The target is a bacterial acetyltransferase protein.

Target sequence: MNANVITADIRYTDWLISHDPHVPAHWVKRCLSAGEYIITLTDAEPAGFLRYSWFWGVIPYMDMIWVIPQYRRRGIGGLLFQRWETAMREQQATQLMTSSVADEKEPQQFHRSNGFREAGAISFGKFQPQSEVFLIKDL

Starting antibody Fv, with VH and VL each numbered sequentially: VH: EVQLLESGGGLVQPGGSLRLSCAASGFTFSDYIMSWVRQAPGKGLEWVSAINEDGSYIYYADSVKGRFTISRDNSKNTLYLQMNSLRAEDTAVYYCARDDYNLGGNIELWGRGTLVTVSS VL: QSVLTQPPSVSAAPGQKVTISCSGSSSNFRMMEISWYQQLPGTAPKLLIYDNSKRASGIPDRFSGSKSGTSATLGITGLQTGDEADYYCGTSDGSSDSDVFGGGTKLTVL

Here is the predicted structure of the unmutated complex.
């Protein structure tokens, strides 16, 4: 398997709209224009993505990471994360941030394996009944 | 005939160690992602660990990280699970499982299981 | 805690239809491919359904699967006493490379 990890550009707009359903199409386009999607290509085909943003404009925040089924357990999630962390260090970030829903054990395990620690939880009330656990990694 | 056959289960004290083996036959072992899935008596299925085709990527459930080590020997068509620092809650039938190579993440083939009992 | 929730038990008479639900609490459920496994008493699990609705090799068409927004369903028609088993839904989590199973549903054929 020959994997390449890149910052996504407009070529991947339709693929990201169909594979990142948590955000509307206009937000996908906004993230693409800001260079805030990292994508894995396996044999020139998209295999997974990482979408991020800048909390308070200074803390890189991993909003979403996802690998499509046929490419799982081939290290692609780790490659996406490692490329993102490297890029954020190069931009002088001193901390990374992410979150997951409190009752979603598997994403929290992934974040801990990448060196994140729990830093608190937020209740969003009607917007999201389950609490959101926030995690941080010092660089 | 396509088969997975587990061995190495038994009775062990808390804090002890045990090594499980899974002999594969009837298919090209090195082409498949392999997993361990366990089932405590009277309970449901719990994924434990997975290892990719050449062993370069390894995954663990949080409940076993640091205590269990999955490995494979493709020359012997054998999957292993080294279990250290065993606890009572590790008591379960342990299944060797073959991932569906074409669909990734579906468990198409299951072994018969081997019982591990962790008890004083 | 599992992101996949199943009822603990269901029952129906021989010849009837039964459905078993698998509800996803994860925000990522719509991105997940759901599989179904049958475990007869004293045996290993067997794959019935994969990719939400595709039958595994050798599985009769009286077993069916479907998935919608937050729920997946295993359907069994023409219920037989030999269908009495535990049934598990499962998926692979694309954010963590983990497998996840539902808690299981015991089917009783009365």
């Amino acid at each position: 398997m020959n994997a390449n990890v890149i910052t996504a550009d407009i070529r991947y707009t339709d693929w990201l709209i169909s594979h990142d359903p948590h955000v509307p199409a206009h937000w996908v386009k906004r993230c693409l224009s800001a260079g805030e999607y990292i994508i894995t290509l396996t044999d020139a085909e998209p295999a997974g993505f990482l979408r991020y943003s800048w909390f308070w404009g200074v803390i890189p925040y991993m909003d979403m990471i996802w690998v499509i089924p046929q490419y799982r357990r081939r290290g692609i999630g780790g490659l996406l994360f490692q490329r993102w962390e490297t890029a954020m260090r190069e931009q002088q970030a001193t901390q990374l941030m992410t979150s997951s829903v409190a009752d979603e054990k598997e994403p929290q395990q992934f974040h801990r394996s990448n060196g994140f620690r729990e830093a608190g939880a937020i209740s969003f009330g009607k917007f999201q009944p389950q609490s959101e656990v926030f995690l941080i990694k010092d660089l | 005939e396509v088969q997975l056959l587990e061995s190495g289960g038994g009775l062990v004290q808390p804090g002890g160690s045990l090594r499980l083996s899974c002999a594969a036959s009837g298919f090209t072992f090195s082409d498949y992602i392999m997993s361990w899935v366990r089932q405590a008596p009277g309970k449901g299925l719990e994924w434990v660990s997975a290892i990719n085709e050449d062993g370069s990527y390894i995954y663990y459930a949080d409940s076993v990280k640091g205590r269990f080590t999955i490995s494979r020997d493709n020359s012997k068509n054998t999957l292993y699970l080294q279990m250290n620092s065993l606890r009572a809650e590790d008591t379960a039938v342990y299944y060797c499982a073959r991932d569906d190579y074409n669909l990734g993440g579906n468990i198409e083939l299951w072994g018969r299981g081997t019982l591990v009992t962790v008890s004083s | 805690q599992s992101v996949l929730t199943q009822p603990p038990s269901v029952s129906a008479a021989p010849g009837q239809k039964v459905t078993i639900s698998c509800s996803g609490s994860s925000s990522n459920f719509r991105m997940m491919e759901i599989s179904w496994y049958q475990q007869l008493p004293g045996t290993a699990p067997k794959l019935l359904i994969y990719d939400n609705s595709k039958r595994a090799s050798g599985i009769p068409d009286r077993f069916s699967g479907s998935k919608s927004g937050t729920s997946a369903t295993l359907g069994i028609t023409g219920l037989q006493t030999g269908d009495e088993a535990d049934y598990y839904c499962g998926t692979s989590d694309g954010s963590s490379d983990s497998d996840v199973f539902g808690g299981g549903t015991k089917l009783t054929v009365l």

All structures and effects on binding described here are computed, not measured.

Round 1. VL Asn28, in CDR-L1, hydrogen-bonds to target His22 and touches Trp66. VL Ser95, in CDR-L3, lies against target Ile65 and Trp66. Is VL N28Q + S95G predicted to improve on the starting design, our initial reference?

Result: No, it is a large predicted step backward, and the reference stays. The variant cannot be placed reliably on the target, so its contacts are unknown. A longer amide might miss His22, and glycine might slacken the loop, but neither swap can be blamed separately.

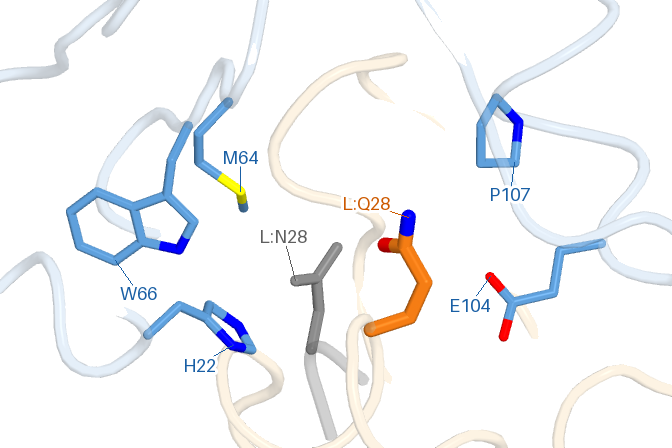
VL N28Q near target His22, Trp66 and Glu104, with the old side chain gray, the new one orange and target residues blue. Each close-up shows one of several predicted models, with close polar atoms joined by dashes; a bond that most other predictions lack is treated as absent in the text.

Round 2. VL Ser96, in CDR-L3, touches Glu106 on a target helix. How does predicted binding shift, if at all, with VL S96K?

Result: It hardly shifts, and the swap is dropped. Lysine reaches target Pro107 and Phe110 as well, but forms no salt bridge with Glu106. Elsewhere, VH Asp62 loses its bridge to target Arg112, so gains and losses may cancel.

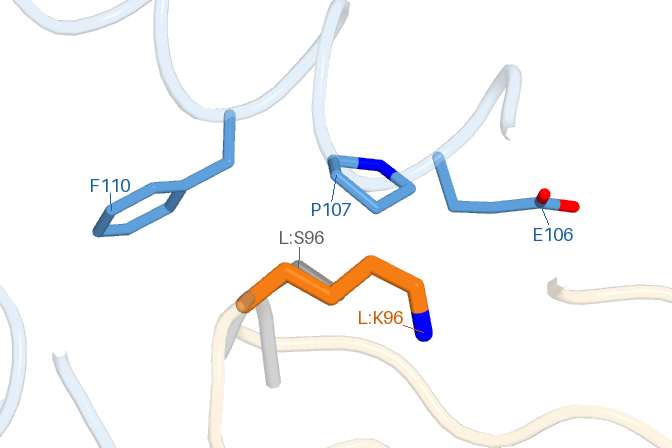
VL S96K beside target Glu106, Pro107 and Phe110.

Round 3. VL Met31, in CDR-L1, nestles among target Pro21, Phe49, Met64 and Trp66. Is VL M31V predicted to strengthen or weaken binding?

Result: It is predicted to weaken it, so methionine stays. Valine keeps target Pro21 and Trp66 and adds His19, but loses Phe49 and Met64. The short, branched side chain probably cannot reach as far into this hydrophobic patch.

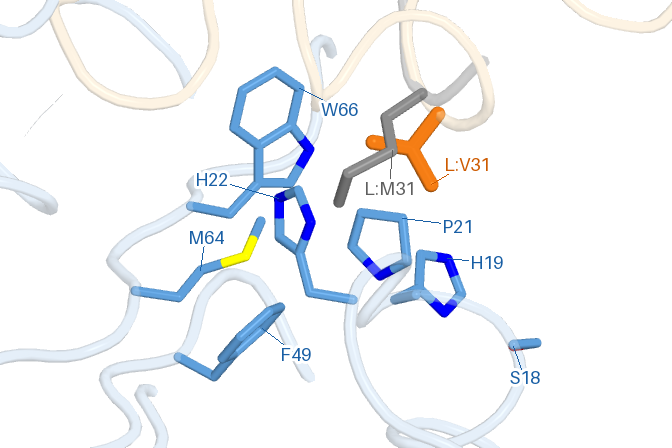
VL M31V among target His19, Pro21, Phe49, Met64 and Trp66.

Round 4. VL Val100, in CDR-L3, rests against target Glu106. Would you expect VL V100L to loosen the binder's hold?

Result: No, the predicted hold tightens, and this variant becomes the reference. Leucine still touches only Glu106, which does not explain the gain. The effect may be indirect: VH Asp99 gains a salt bridge to target Arg72, and VH Tyr101 meets target Met1 and Tyr71, although some VL contacts disappear.

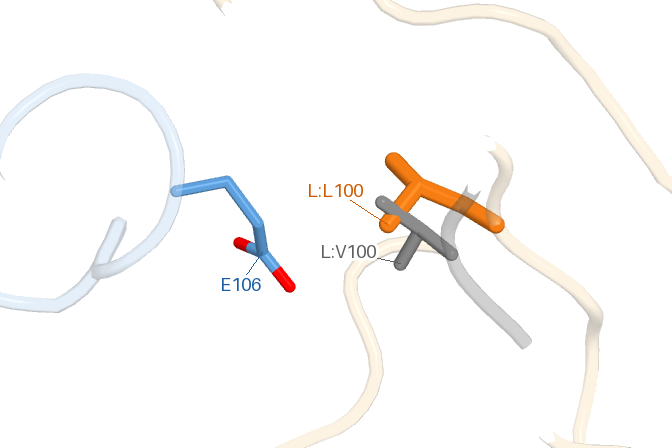
VL V100L next to target Glu106.

Round 5. VH Tyr101, in CDR-H3, now touches target Met1, Gln70 and Tyr71. Is VH Y101N a predicted improvement over the reference?

Result: No, it is on par and is not kept. Asparagine gives up Met1 and Tyr71 but stays against target Gln70 and hydrogen-bonds to its backbone. Either the bond compensates or the ring's extra contacts matter little.

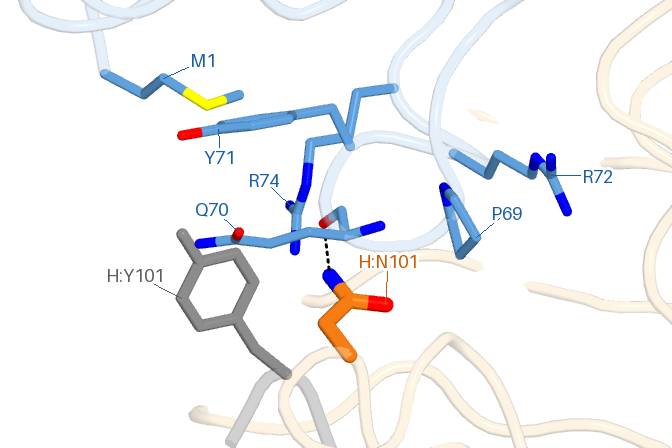
VH Y101N near target Met1, Gln70 and Tyr71.

Round 6. VH Tyr59, in CDR-H2, lies against target Arg73 and hydrogen-bonds to the backbone of Gly75. Which way, if any, does predicted binding move with VH Y59D?

Result: It stays about level, and tyrosine is retained. Aspartate replaces those contacts with a salt bridge to target Arg73, while VH Asp99 loses its bridge to Arg72. An acid suits this arginine-rich loop, but here it seems only to trade one interaction for another.

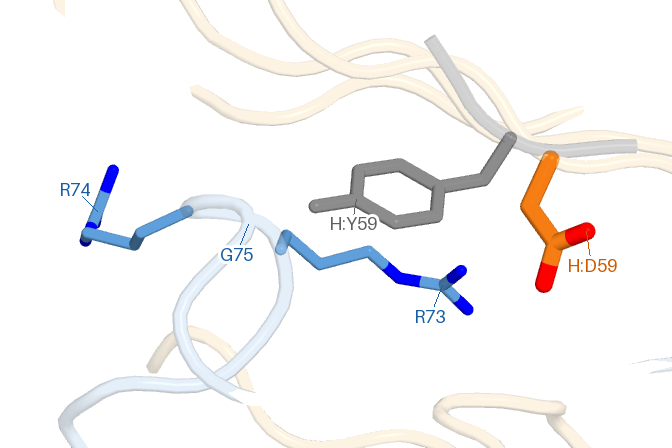
VH Y59D beside target Arg73, Arg74 and Gly75.

Round 7. VL Ser98, in CDR-L3, touches target Glu106. Is VL S98L predicted to strengthen or weaken binding?

Result: Neither; predicted binding stays about the same, and the reference stands. Leucine keeps Glu106 and extends to target Gln109, which also gains hydrogen bonds from the VH backbone. There is apparently room for bulk, but little reward for it on this polar stretch of helix.

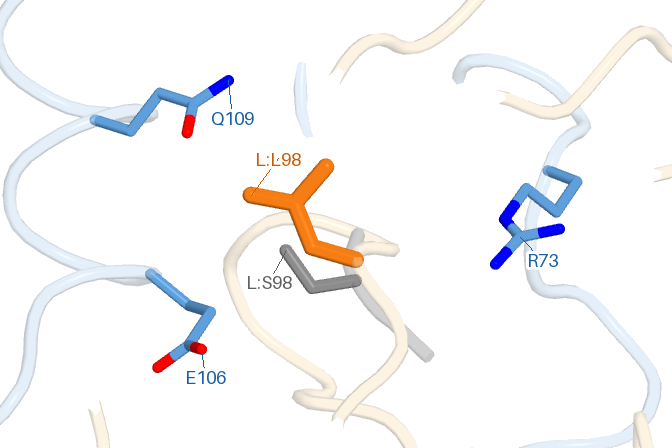
VL S98L with target Arg73, Glu106 and Gln109.

Round 8. VL S98G removes that same serine side chain, which meets target Glu106. Would you expect it to loosen the hold?

Result: Yes, the predicted hold loosens, so serine stays. Glycine makes no lasting contact with the target, and VH Tyr59 loses its bond to target Gly75. Since serine and leucine perform alike, having a side chain here may matter more than its size, either to meet Glu106 or to restrain the loop.

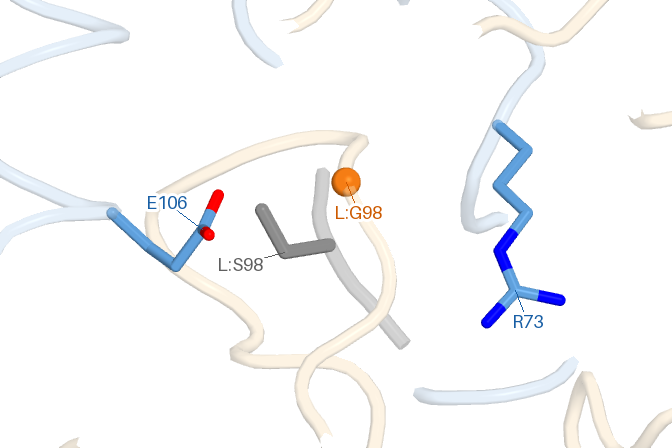
VL S98G near target Arg73 and Glu106.

Round 9. VH Gly104, in CDR-H3, only grazes target Pro69 and Gln70, while VL Ser95 touches target Trp66. Is VH G104N + VL S95Y predicted to improve on the reference?

Result: Yes, it is a predicted improvement, and both swaps enter the reference. VH Asn104 remains at the fringe of the interface. VL Tyr95 spreads across target Met64, Ile65, Trp66, Pro107, Phe110 and His111. An aromatic ring plausibly suits this largely hydrophobic surface, but the gain belongs to the pair, since neither swap is tested alone.

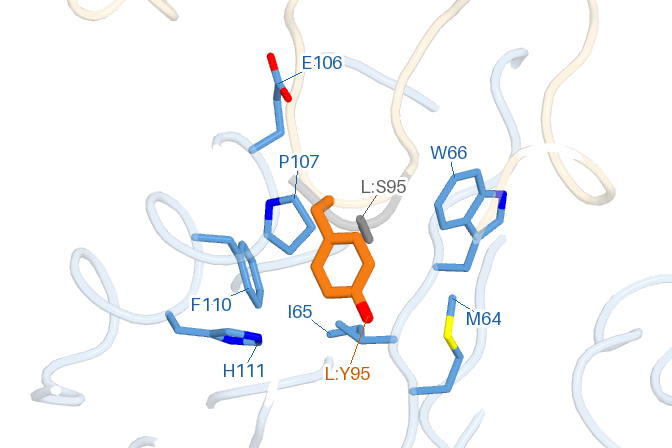
VL S95Y among target Met64, Ile65, Trp66, Pro107, Phe110 and His111.

Round 10. VL Ser92, in CDR-L3, touches only target Arg72. How does predicted binding shift, if at all, with VL S92W?

Result: It shifts upward, giving a new reference. Tryptophan covers target Val67, Ile68 and Pro69 as well as Arg72. Its broad ring probably shields nonpolar surface that serine leaves open. Contacts around target Arg73 also rearrange, with VH Asn52 gaining a hydrogen bond to that residue's backbone.

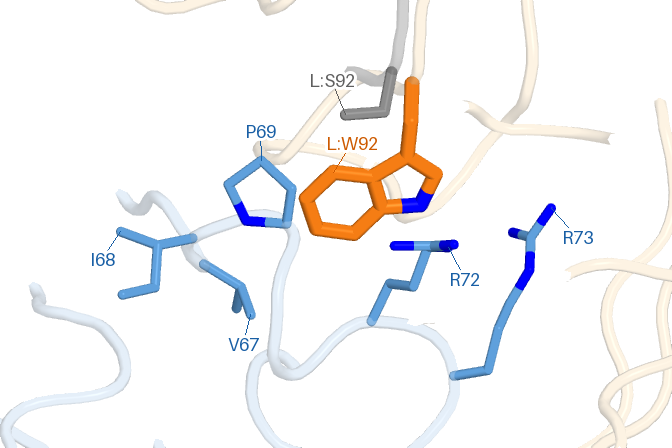
VL S92W against target Val67, Ile68, Pro69 and Arg72.

Round 11. VL Arg30, in CDR-L1, leans on target Pro21 and hydrogen-bonds to its backbone. Is VL R30H predicted to strengthen or weaken binding?

Result: Neither; the prediction barely changes, and the swap is set aside. Histidine loses the hydrogen bond but touches both Pro21 and His22 on the target. Arginine's length and positive charge therefore seem dispensable here.

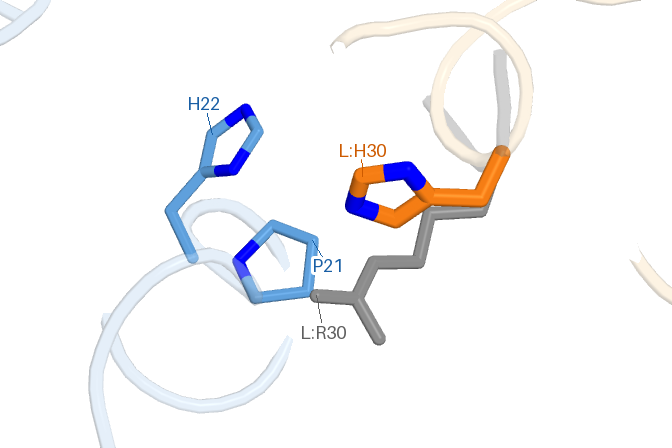
VL R30H beside target Pro21 and His22.

Round 12. VL Trp92 spans target Val67, Ile68, Pro69 and Arg72. Would you expect VL W92N to loosen the hold?

Result: Yes, it loosens in the prediction, and tryptophan stays. Asparagine contacts only target Arg72, hydrogen-bonding to it through its own backbone. Both small polar residues tried here trail tryptophan, which suggests that covering the nonpolar patch is worth more than that bond.

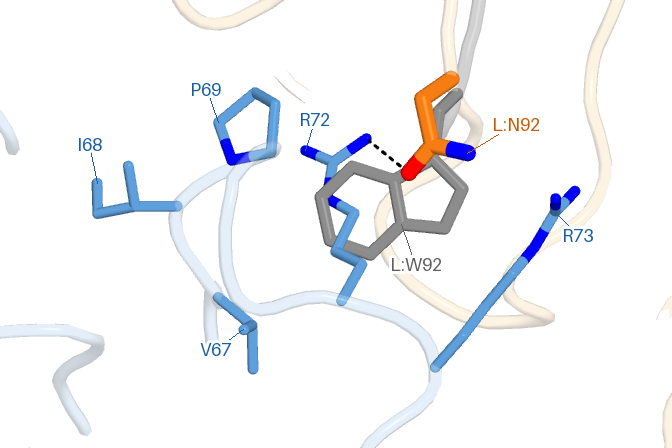
VL W92N near target Val67, Ile68, Pro69 and Arg72.

Round 13. VH Ile33, in CDR-H1, sits against target Arg72 and Arg73. Is VH I33V a predicted improvement over the reference?

Result: No, it is a predicted step backward and is discarded. Valine, one carbon smaller, keeps Arg73 but loses Arg72. The salt bridge from VH Asp99 to target Arg72 also goes, as does the bond from VH Asn52 to Arg73. Isoleucine may brace the arginines' long stems and so position them for polar partners.

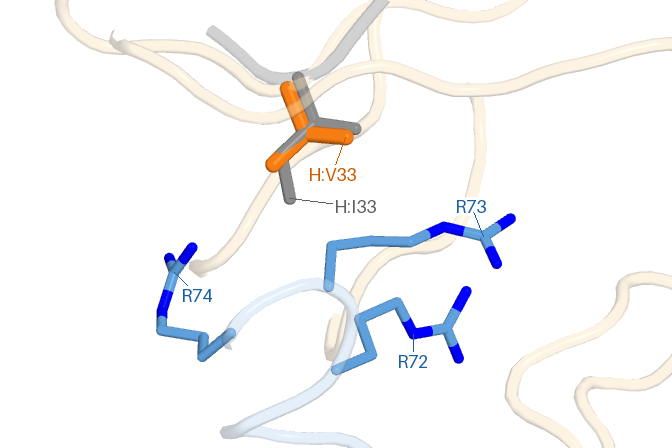
VH I33V beside target Arg72, Arg73 and Arg74.

Round 14. VL Asp93, in CDR-L3, makes only glancing contact with target Trp66, Glu106 and Pro107. What happens to predicted binding with VL D93F?

Result: It shifts sharply downward, so aspartate stays. Phenylalanine settles against target Glu106 and Pro107, while VH Asn52 and VH Tyr59 lose contact with target Arg73 and other VH residues gain it. These contacts do not explain so large a drop. Aspartate may help shape CDR-L3, or the ring may displace the binder.

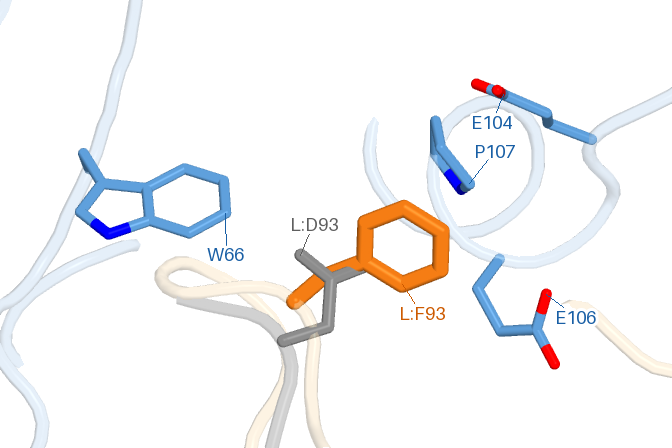
VL D93F near target Trp66, Glu106 and Pro107.

Round 15. VH Ile58, in CDR-H2, has no persistent target contact. VL Arg30 touches target Pro21 and bonds to its backbone. VL Tyr95 covers target Met64, Ile65, Trp66, Pro107, Phe110 and His111, hydrogen-bonding to His111. Is VH I58T + VL R30D + VL Y95S predicted to strengthen or weaken binding?

Result: It is predicted to strengthen it, and all three swaps are kept. VH Thr58 stays clear of the target, VL Asp30 hydrogen-bonds to target His22, and VL Ser95 touches only target Trp66. The backbone of VL Ser27 also gains a bond to His22. Better pairing with that histidine may help, but no single swap can take the credit. Tyrosine's broad footprint is evidently not essential in this combination.

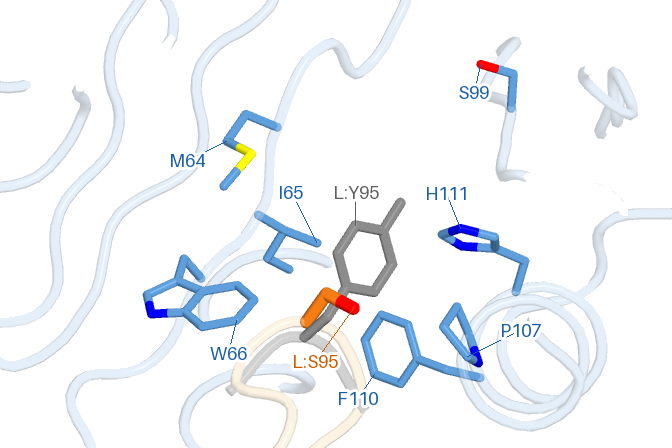
VL Y95S near target Met64, Ile65, Trp66, Pro107, Phe110 and His111.

This last reference is the best design overall, with a confidently modelled interface and far better predicted binding than the start. It carries VH I58T + G104N and VL R30D + S92W + V100L, with VL position 95 back at its original serine.

Final sequence: VH: EVQLLESGGGLVQPGGSLRLSCAASGFTFSDYIMSWVRQAPGKGLEWVSAINEDGSYTYYADSVKGRFTISRDNSKNTLYLQMNSLRAEDTAVYYCARDDYNLNGNIELWGRGTLVTVSS VL: QSVLTQPPSVSAAPGQKVTISCSGSSSNFDMMEISWYQQLPGTAPKLLIYDNSKRASGIPDRFSGSKSGTSATLGITGLQTGDEADYYCGTWDGSSDSDLFGGGTKLTVL

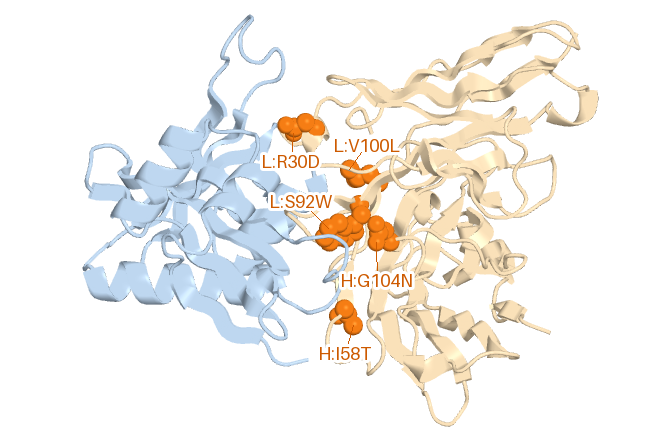
The whole final complex, with the target pale blue, the binder pale orange and side chains that differ from the start as orange spheres.

So what does this target want? The predictions favor well-fitted hydrophobic side chains at two patches. Long, flexible methionine at VL 31 reaches target Phe49, Met64 and Trp66, and broad tryptophan at VL 92 covers target Val67 to Pro69. Between them, the backbone of VL Gly94 hydrogen-bonds to that of target Val67.

At the target's arginine loop, the predictions favor isoleucine at VH 33, with acids nearby. In the final model, VH Asp99 pairs with target Arg72, VL Asp97 and VL Asp99 with Arg73, and VH Glu53 with Arg74, though these acids are never swapped. Leucine is favored over valine at VL 100, perhaps indirectly. Aspartate at VL 30 offers target His22 a polar partner, but is supported only in combination.

The predictions argue against shortening VL Met31 or VH Ile33, a small polar residue at VL 92, glycine at VL 98, phenylalanine at VL 93, and the pair VL N28Q + S95G. Extra contacts alone are a poor guide: lysine at VL 96 and leucine at VL 98 both touch more of the target without improving predicted binding.